The binder covers a largely helical face of a bacterial nucleotidyltransferase domain-containing protein. An exposed tryptophan sits there among arginines, with a short strand and a leucine-bearing helix nearby.

Target sequence: MVDATVMSAIRAYLDQVREAGIHVSRAVLFGSHARGQGGPDSDIDLVVIAPEFDPRPDRELVRRLWRVRATSDSRIEPIAAGVRQWEREDGSALLELARREGVEVG

Starting nanobody: QVQLVESGGGLVQVGGSLRLSCVVSGSTFNDYGVGWYRQAPGKRREMVADIWWDGRTGYAGSVKGRFTISRDNAKKTSYLQMNNVKPEDTGVYYCRLLDYLGYWGQGTQVTVSS

This is the structural model for those sequences.
Amino acid sequence: MVDATVMSAIRAYLDQVREAGIHVSRAVLFGSHARGQGGPDSDIDLVVIAPEFDPRPDRELVRRLWRVRATSDSRIEPIAAGVRQWEREDGSALLELARREGVEVG
Amino acid sequence: QVQLVESGGGLVQVGGSLRLSCVVSGSTFNDYGVGWYRQAPGKRREMVADIWWDGRTGYAGSVKGRFTISRDNAKKTSYLQMNNVKPEDTGVYYCRLLDYLGYWGQGTQVTVSS
Repeated sequence: MVDATVMSAIRAYLDQVREAGIHVSRAVLFGSHARGQGGPDSDIDLVVIAPEFDPRPDRELVRRLWRVRATSDSRIEPIAAGVRQWEREDGSALLELARREGVEVG
Repeated sequence: QVQLVESGGGLVQVGGSLRLSCVVSGSTFNDYGVGWYRQAPGKRREMVADIWWDGRTGYAGSVKGRFTISRDNAKKTSYLQMNNVKPEDTGVYYCRLLDYLGYWGQGTQVTVSS
């Protein structure tokens, strides 16, 4: 079960990402927090899924994802994914891990 | 396969300077941002500086004005210049490519002594 404070931090981050002009459709938490093994010092590994990242995330939009964390929660490690990229099961090892082990969070 | 090797750590006196290096192997360095992180004993690993492919930078408030991040795309290397160091800067320093599959290396130890 994902800790409530982690969920709150994720939602605040995603709100700021949306305010930055990225239409987040889904987000998937993976890593130690998704397995219920995260502590307060653990990274928050988060796939951010939005149509603006299709067919491939633009470098400037990726930079924007990372800039937003500076004003929200510095533990967040965002990974950009397109909606079609996520649905088509792109061969990325990181996205494959997130699909297999992740918890949808927004 | 991408690998990152941090170096340049060591013992430095309060108020002194130290320059860290991060050499990245792989063909994709120029496509990613680079983040420098530190982990003090008993504390979480936190990003202290980032630099993007176009030279734009960001800094944590605790290091702004004292640390300078740079990159040399031809050498696939990022540098973290640490000036006017404080005891709070003691820790293991790591680099990473941002938005990239990777893992943490062993880092490079910086110890600030009075």

Numbering runs sequentially along each chain, with no antibody scheme. All structures and binding outcomes here are computed, and none comes from an assay.

At the start, the binder's CDR2 lays Trp52 and Trp53 along the target helix bearing Arg59, Glu60, Arg63 and Trp66. In CDR3, Arg96 pairs with the target's Glu77, Leu98 meets Trp66, Asp99 hydrogen bonds to the Ala80 backbone, and Leu101 rests on Leu94. Every swap is in the binder, and each mutant is built on and compared with the baseline, the best design so far.

## Mutant 1

With aspartate 50 to leucine and leucine 101 to methionine, the nanobody is predicted to bind more weakly than the baseline. Asp50 in CDR2 only grazes the target's Arg67, while Leu101 sits against its Leu94. The mutant has no reliable pose, so the loss cannot be traced to either swap.

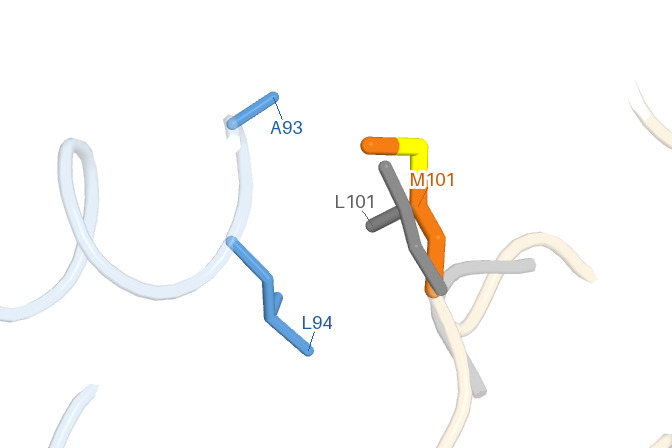
Leucine 101 to methionine by the target's Ala93 and Leu94, with the old side chain gray, the new one orange and target residues blue. The close-ups each come from a single predicted structure, whose polar contacts are dashed; some don't hold up in repeat predictions, and the text doesn't count them.

## Mutant 2

Asparagine 30 to serine with aspartate 99 to asparagine is predicted to be neutral for binding. Ser30 in CDR1 brushes the target's Arg59, as Asn30 does. Asn99, similar in shape to aspartate but uncharged, keeps the Ala80 backbone bond and Val62 contact and adds Ile79. The binder's Trp52 also reaches Val62. These additions bring no evident benefit, and the baseline stays.

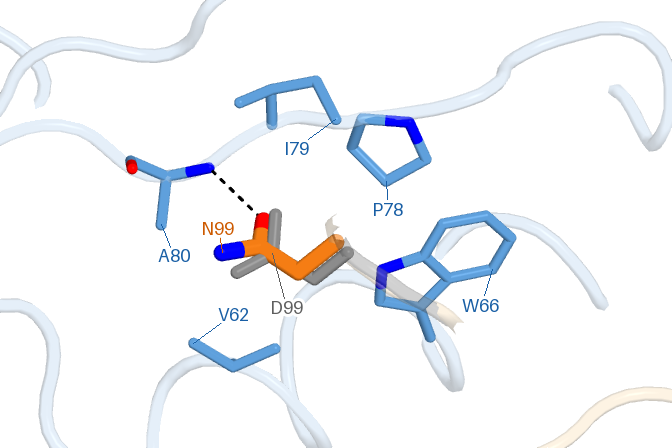
Aspartate 99 to asparagine among the target's Val62, Trp66, Ile79 and Ala80.

## Mutant 3

Glycine 58 to asparagine and leucine 98 to lysine make the nanobody a poorer predicted binder. The swaps add a side chain in CDR2 close to the target's Arg67 and put a charge where leucine lies on its Trp66. No dependable pose emerges to show which matters.

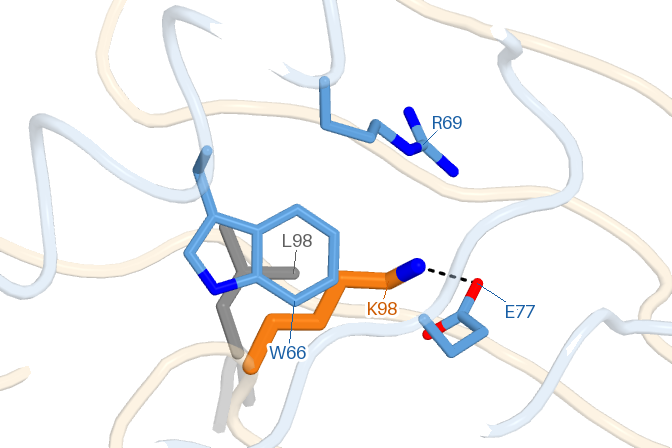
Leucine 98 to lysine near the target's Trp66, Arg69 and Glu77.

## Mutant 4

This mutant combines asparagine 30 to leucine, glycine 58 to arginine, leucine 98 to glutamine and aspartate 99 to tryptophan, and its computed affinity declines. Its placement is uncertain. Arg58 could be repelled by the target's Arg67, and tryptophan may be too large for Asp99's place beside Val62 and Ala80.

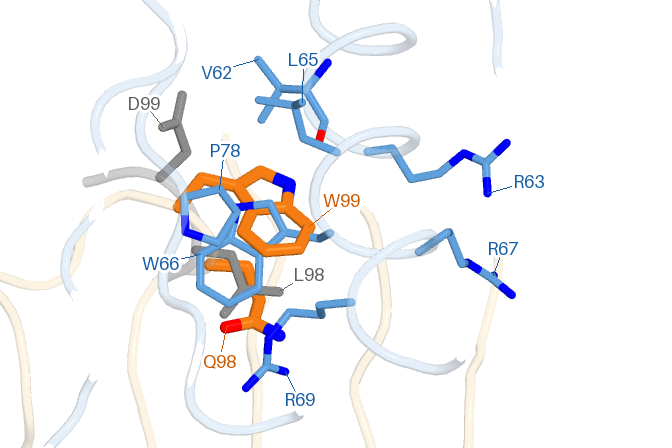
Aspartate 99 to tryptophan and leucine 98 to glutamine, laid onto the baseline pose near the target's Val62, Trp66 and Pro78.

## Mutant 5

Aspartate 31 to lysine, arginine 56 to asparagine, glycine 58 to arginine and leucine 101 to phenylalanine are together expected to weaken binding. Arg56's salt bridge to the target's Glu60 is given up, and positive charges arrive near its Arg59 and Arg67. Repulsion is plausible, but the pose is too uncertain to confirm it.

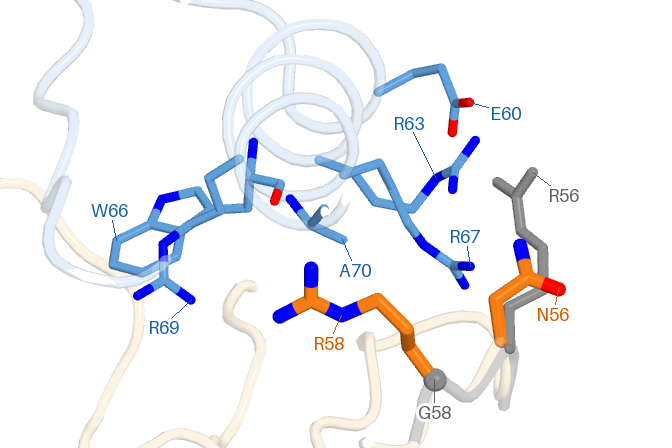
Glycine 58 to arginine and arginine 56 to asparagine, overlaid on the baseline pose by the target's Glu60, Arg63 and Arg67.

## Mutant 6

Introduced together, aspartate 31 to glutamate, tryptophan 53 to phenylalanine, aspartate 99 to tyrosine and leucine 101 to glutamate are a predicted setback. No clear pose results. The swaps shrink the ring covering the target's Arg59 and Glu60, add bulk by Ala80 and set a charge against nonpolar Leu94, any of which could hurt.

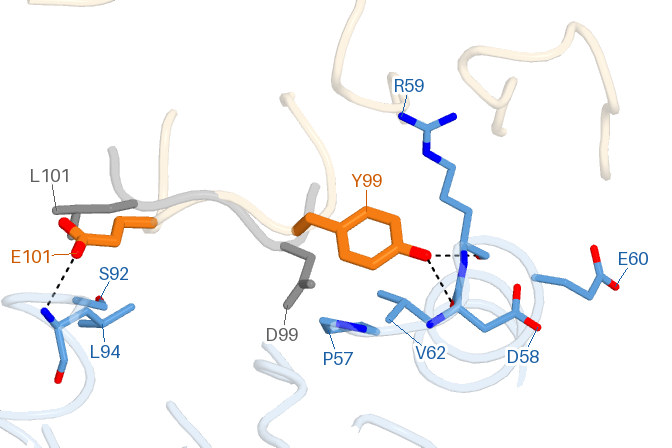
Aspartate 99 to tyrosine and leucine 101 to glutamate near the target's Pro57, Val62 and Leu94.

## Mutant 7

Relative to the baseline, tryptophan 52 to aspartate with arginine 96 to lysine gives a poorer modelled binder. Trp52 spreads over the target's Arg63 and Trp66, a surface aspartate is too small to cover. Lysine keeps Arg96's charge, but without a trustworthy pose the fate of the bridge to the target's Glu77 is unknown.

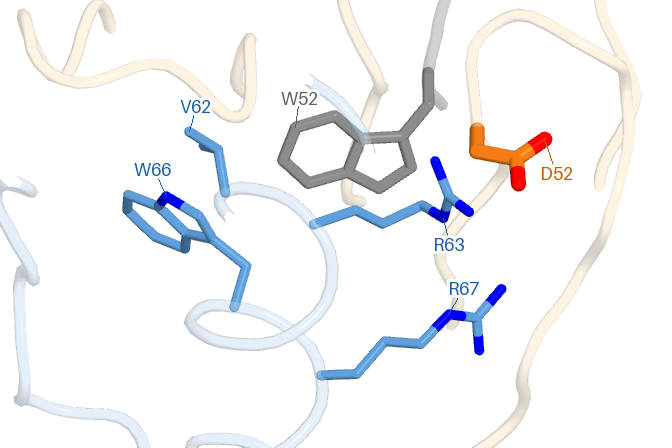
Tryptophan 52 to aspartate facing the target's Arg63, Trp66 and Arg67.

## Mutant 8

With aspartate 50 to glutamine and arginine 56 to alanine, computed affinity improves. Arg56 pairs with the target's Glu60 but also crowds the like-charged Arg63. Ala56 hardly reaches Arg63, which now forms a salt bridge with the binder's Asp54 and lies against Trp53. Gln50 makes no lasting contact. Relief of repulsion is a likely explanation, though the swaps are not separated. Both enter the baseline.

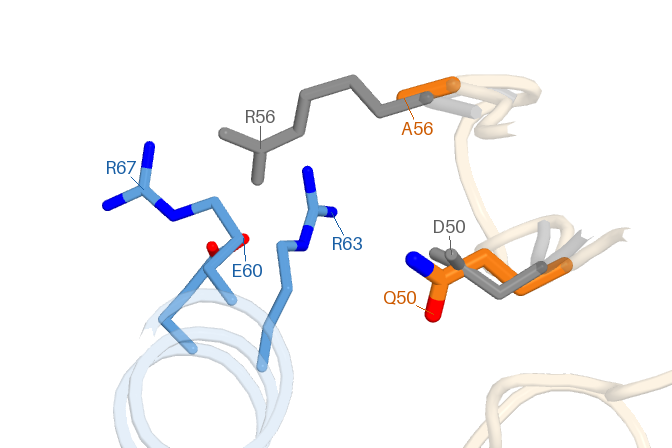
Arginine 56 to alanine and aspartate 50 to glutamine by the target's Glu60, Arg63 and Arg67.

## Mutant 9

The mutant with aspartate 31 to glutamate and tryptophan 52 to leucine is expected to bind less tightly. In the current baseline, Asp31 forms a salt bridge with the target's Arg59. Glutamate lengthens that acid, while leucine removes the aromatic face on the target's Arg63 and Trp66. The pose is unresolved, but a second loss involving Trp52 suggests its ring matters.

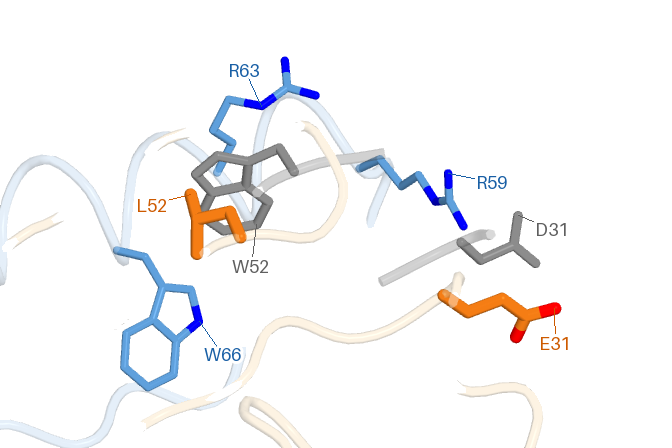
Tryptophan 52 to leucine and aspartate 31 to glutamate near the target's Arg59, Arg63 and Trp66.

## Mutant 10

Aspartate 31 to glycine with arginine 96 to threonine is a large setback for predicted binding. Neither replacement can supply the old salt bridges, to the target's Arg59 and Glu77 respectively. Losing both may explain why no convincing pose is found.

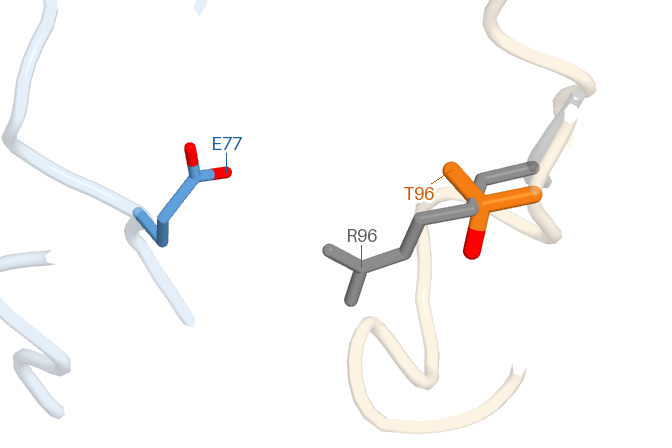
Arginine 96 to threonine opposite the target's Glu77.

## Mutant 11

Asparagine 30 to glycine, aspartate 31 to asparagine, alanine 56 to phenylalanine and arginine 96 to proline make a far poorer predicted binder, with no reliable pose. The charged partners of the target's Arg59 and Glu77 disappear again. A bulky ring also arrives beside its Arg63, and proline may distort the base of CDR3.

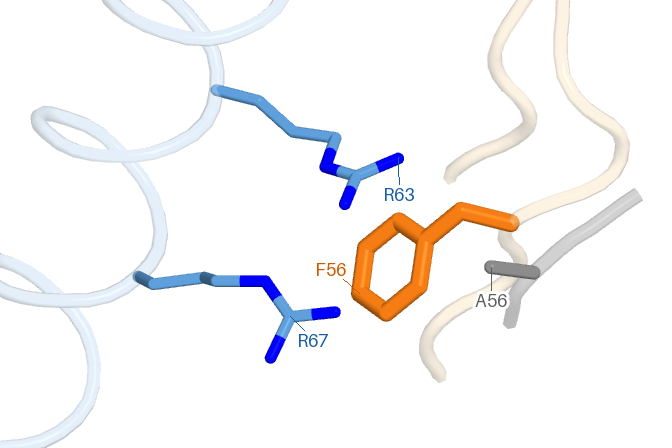
Alanine 56 to phenylalanine beside the target's Arg63 and Arg67.

## Mutant 12

In silico, threonine 28 to isoleucine with glutamine 50 to aspartate leaves affinity on par with the baseline. Position 28 in CDR1 has no stable target contact either way. Unlike Gln50, Asp50 forms a salt bridge with the target's Arg67, yet no net gain follows. Neither swap is kept.

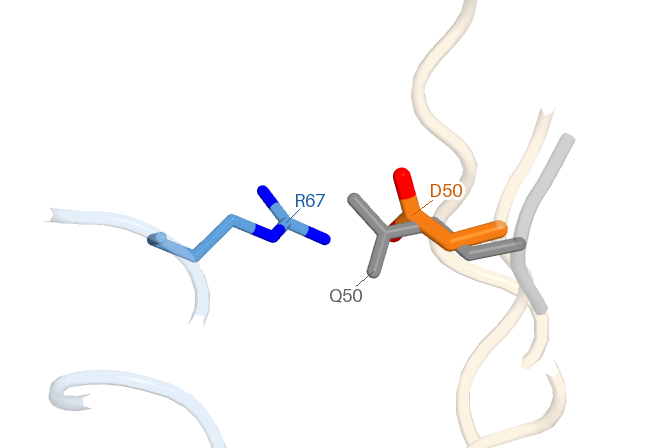
Glutamine 50 to aspartate near the target's Arg67.

## Mutant 13

With asparagine 30 to tyrosine, aspartate 54 to alanine, leucine 98 to alanine and leucine 101 to arginine, predicted binding is much weaker. The swaps remove the acid paired with the target's Arg63, cut back the side chain on Trp66 and put a charge by Leu94. An uncertain pose leaves their individual costs unknown.

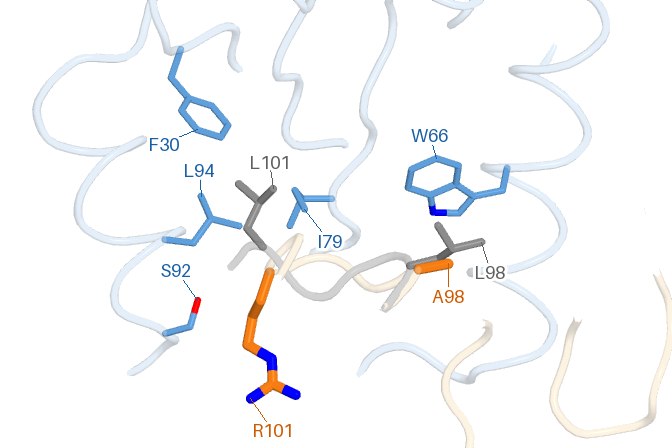
Leucine 101 to arginine and leucine 98 to alanine, placed on the baseline pose near the target's Trp66, Ile79 and Leu94.

## Mutant 14

Tryptophan 52 to isoleucine, aspartate 54 to glutamine, alanine 56 to tryptophan and aspartate 99 to isoleucine amount to a major predicted setback. The target's Arg63 loses its aromatic neighbour at 52 and its acid at 54, and isoleucine has no side-chain hydrogen bond to offer the Ala80 backbone. These are possible causes only, as no firm pose emerges.

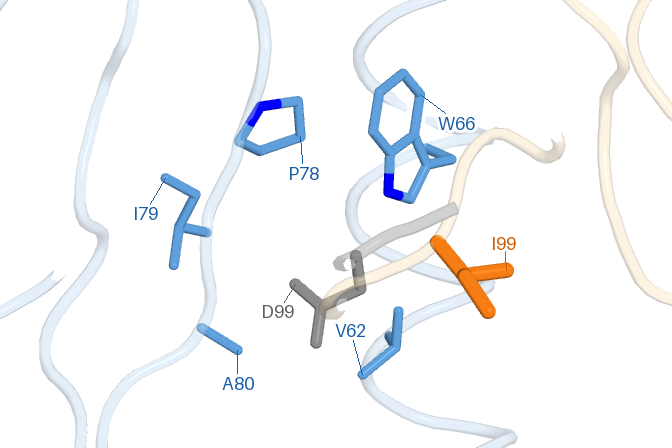
Aspartate 99 to isoleucine among the target's Val62, Ile79 and Ala80.

## Mutant 15

Asparagine 30 to serine, alanine 56 to aspartate, leucine 98 to lysine and aspartate 99 to asparagine make a far better predicted binder, and all join the baseline. Ser30 still only skims the target's Arg59, and Asp56 lies at the edge of Arg63 and Arg67, where negative charge should suit. Lys98 takes over leucine's contact with Trp66, and Asn99 keeps the Ala80 backbone bond while also packing against that residue. The binder's Leu101 gains a contact with the target's Ser92 and a backbone-to-backbone hydrogen bond with Leu94.

CDR3 thus appears better seated. Since Ser30 and Asn99 are neutral in mutant 2, and Lys98 is part of a loss in mutant 3, the benefit may depend on the combination.

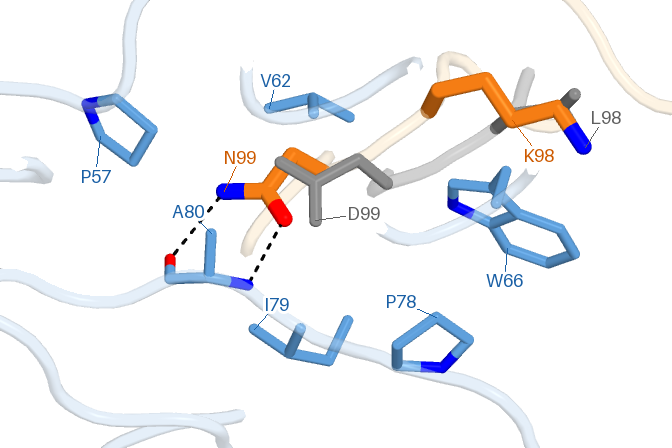
Aspartate 99 to asparagine and leucine 98 to lysine by the target's Val62, Trp66 and Ala80.

## Mutant 16

Computed affinity rises with threonine 28 to aspartate and glutamine 50 to aspartate, and both are carried forward. Gln50 lightly touches the target's Trp66, whereas neither new aspartate holds a steady contact, so the contacts do not explain the gain. Longer-range attraction to the arginine-rich helix is one possibility.

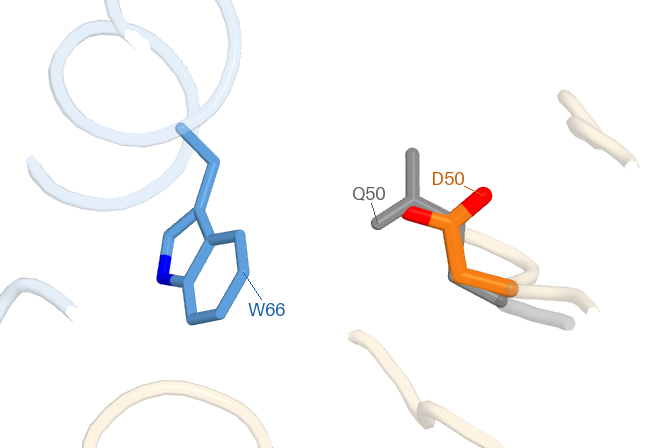
Glutamine 50 to aspartate near the target's Trp66.

## Mutant 17

Returning lysine 98 to leucine and asparagine 99 to aspartate is expected to weaken binding greatly. Leu98 still meets the target's Trp66, but the pose shifts, and Asp99 leaves Val62 and Ala80 for a backbone hydrogen bond to Trp66. The framework's Tyr37 and Met47 lose the target's Glu77 and Trp66 respectively. The binder's Arg96 regains a bridge to Glu77 and reaches Trp66, but also approaches the like-charged Arg69. The Lys98 and Asn99 pair seems to hold this baseline in register.

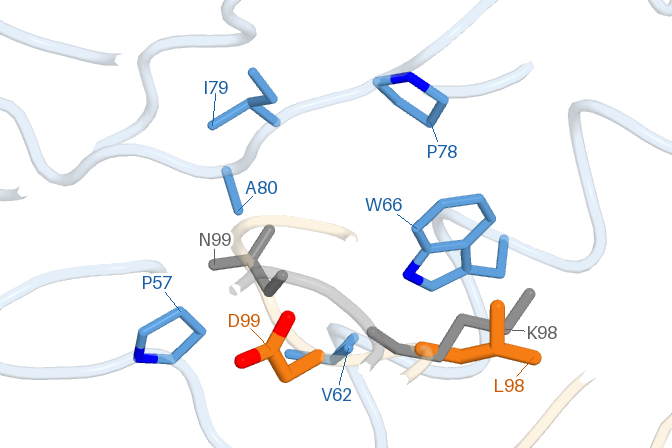
Asparagine 99 to aspartate and lysine 98 to leucine near the target's Val62, Trp66 and Ala80.

## Mutant 18

Serine 30 to alanine, arginine 96 to asparagine, tyrosine 100 to phenylalanine and glycine 102 to glutamate are a setback for modelled binding. Position 30 loses a backbone hydrogen bond with the target's Arg59, and positions 96 and 100 lose slight contact with Leu94. Glu102 hydrogen bonds to the target's Ser92 and the Ala93 backbone, but the binder's Leu101 loses its own backbone bond to Ala93. The new polar contacts apparently fail to cover the losses.

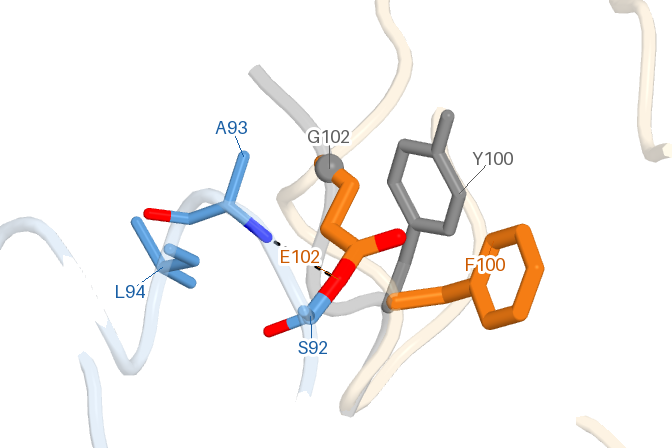
Glycine 102 to glutamate and tyrosine 100 to phenylalanine by the target's Ser92, Ala93 and Leu94.

## Mutant 19

Aspartate 28 to isoleucine with asparagine 99 to aspartate makes a far poorer predicted binder. Position 28 remains without a steady contact. Asp99 keeps the target's Val62 and the Ala80 backbone bond, but packs against Ile79 instead of Ala80. Although the binder's Arg96 recovers its bridge to Glu77, Leu101 loses the target's Ser92 and its backbone bonds with Ala93 and Leu94. Together with mutant 17, this suggests Asn99 helps seat CDR3 in this background, though the lost charge at 28 may contribute.

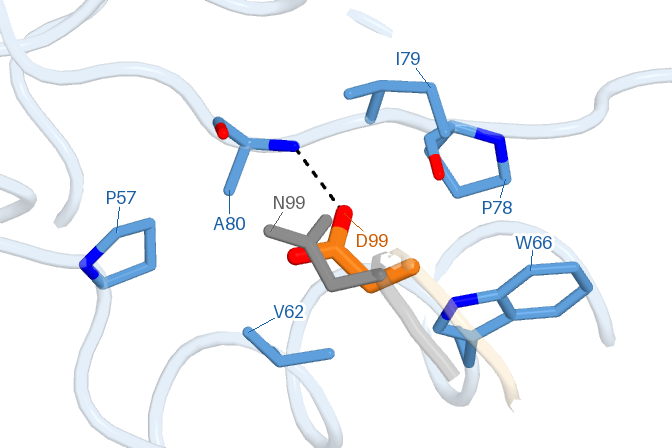
Asparagine 99 to aspartate among the target's Val62, Ile79 and Ala80.

## What this target wants

The best design is mutant 16, predicted to bind far better than the start, with a confidently modelled interface. It differs from the start by Asp28, Ser30, Asp56, Lys98 and Asn99.

Final nanobody: QVQLVESGGGLVQVGGSLRLSCVVSGSDFSDYGVGWYRQAPGKRREMVADIWWDGDTGYAGSVKGRFTISRDNAKKTSYLQMNNVKPEDTGVYYCRLKNYLGYWGQGTQVTVSS

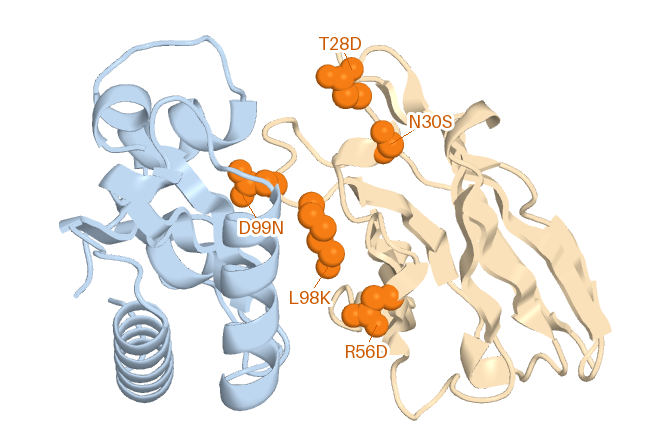
The final complex, with the target pale blue, the binder pale orange and side chains that differ from the start as orange spheres.

Along the target's arginine-rich helix, the predictions favor acids and broad aromatic rings. The binder's Asp31, Asp54 and Asp56 pair with the target's Arg59, Arg63 and Arg67 respectively, while Trp52 covers Arg63 and Trp66, and Trp53 covers Arg59, Glu60 and Arg63. The framework adds Met47 on the target's Trp66, Tyr37 on Glu77, and Arg44 on Asp41 and Ser42.

In CDR3, the predictions favor lysine at 98, whose long chain lies on the target's Trp66, together with a compact, neutral amide at 99 by Val62 and Ala80. Leucine at 101 packs against the target's Ser92 and Leu95 and bonds through its backbone to Ala93 and Leu94, where the binder's Tyr103 also rests.

They disfavor positive charge in CDR2 near the target's arginines, smaller residues at 52, bulk at 99 and a return to Asp99 in the final background. Every mutant replacing Gly58, Arg96 or Leu101 also fares worse, even though Arg96 ends without its salt bridge. These cautions all come from combined swaps, so none is established for a single residue. Finally, a new salt bridge or hydrogen bond is not enough by itself, as the best predictions come when the backbone of Leu101 stays seated against the target.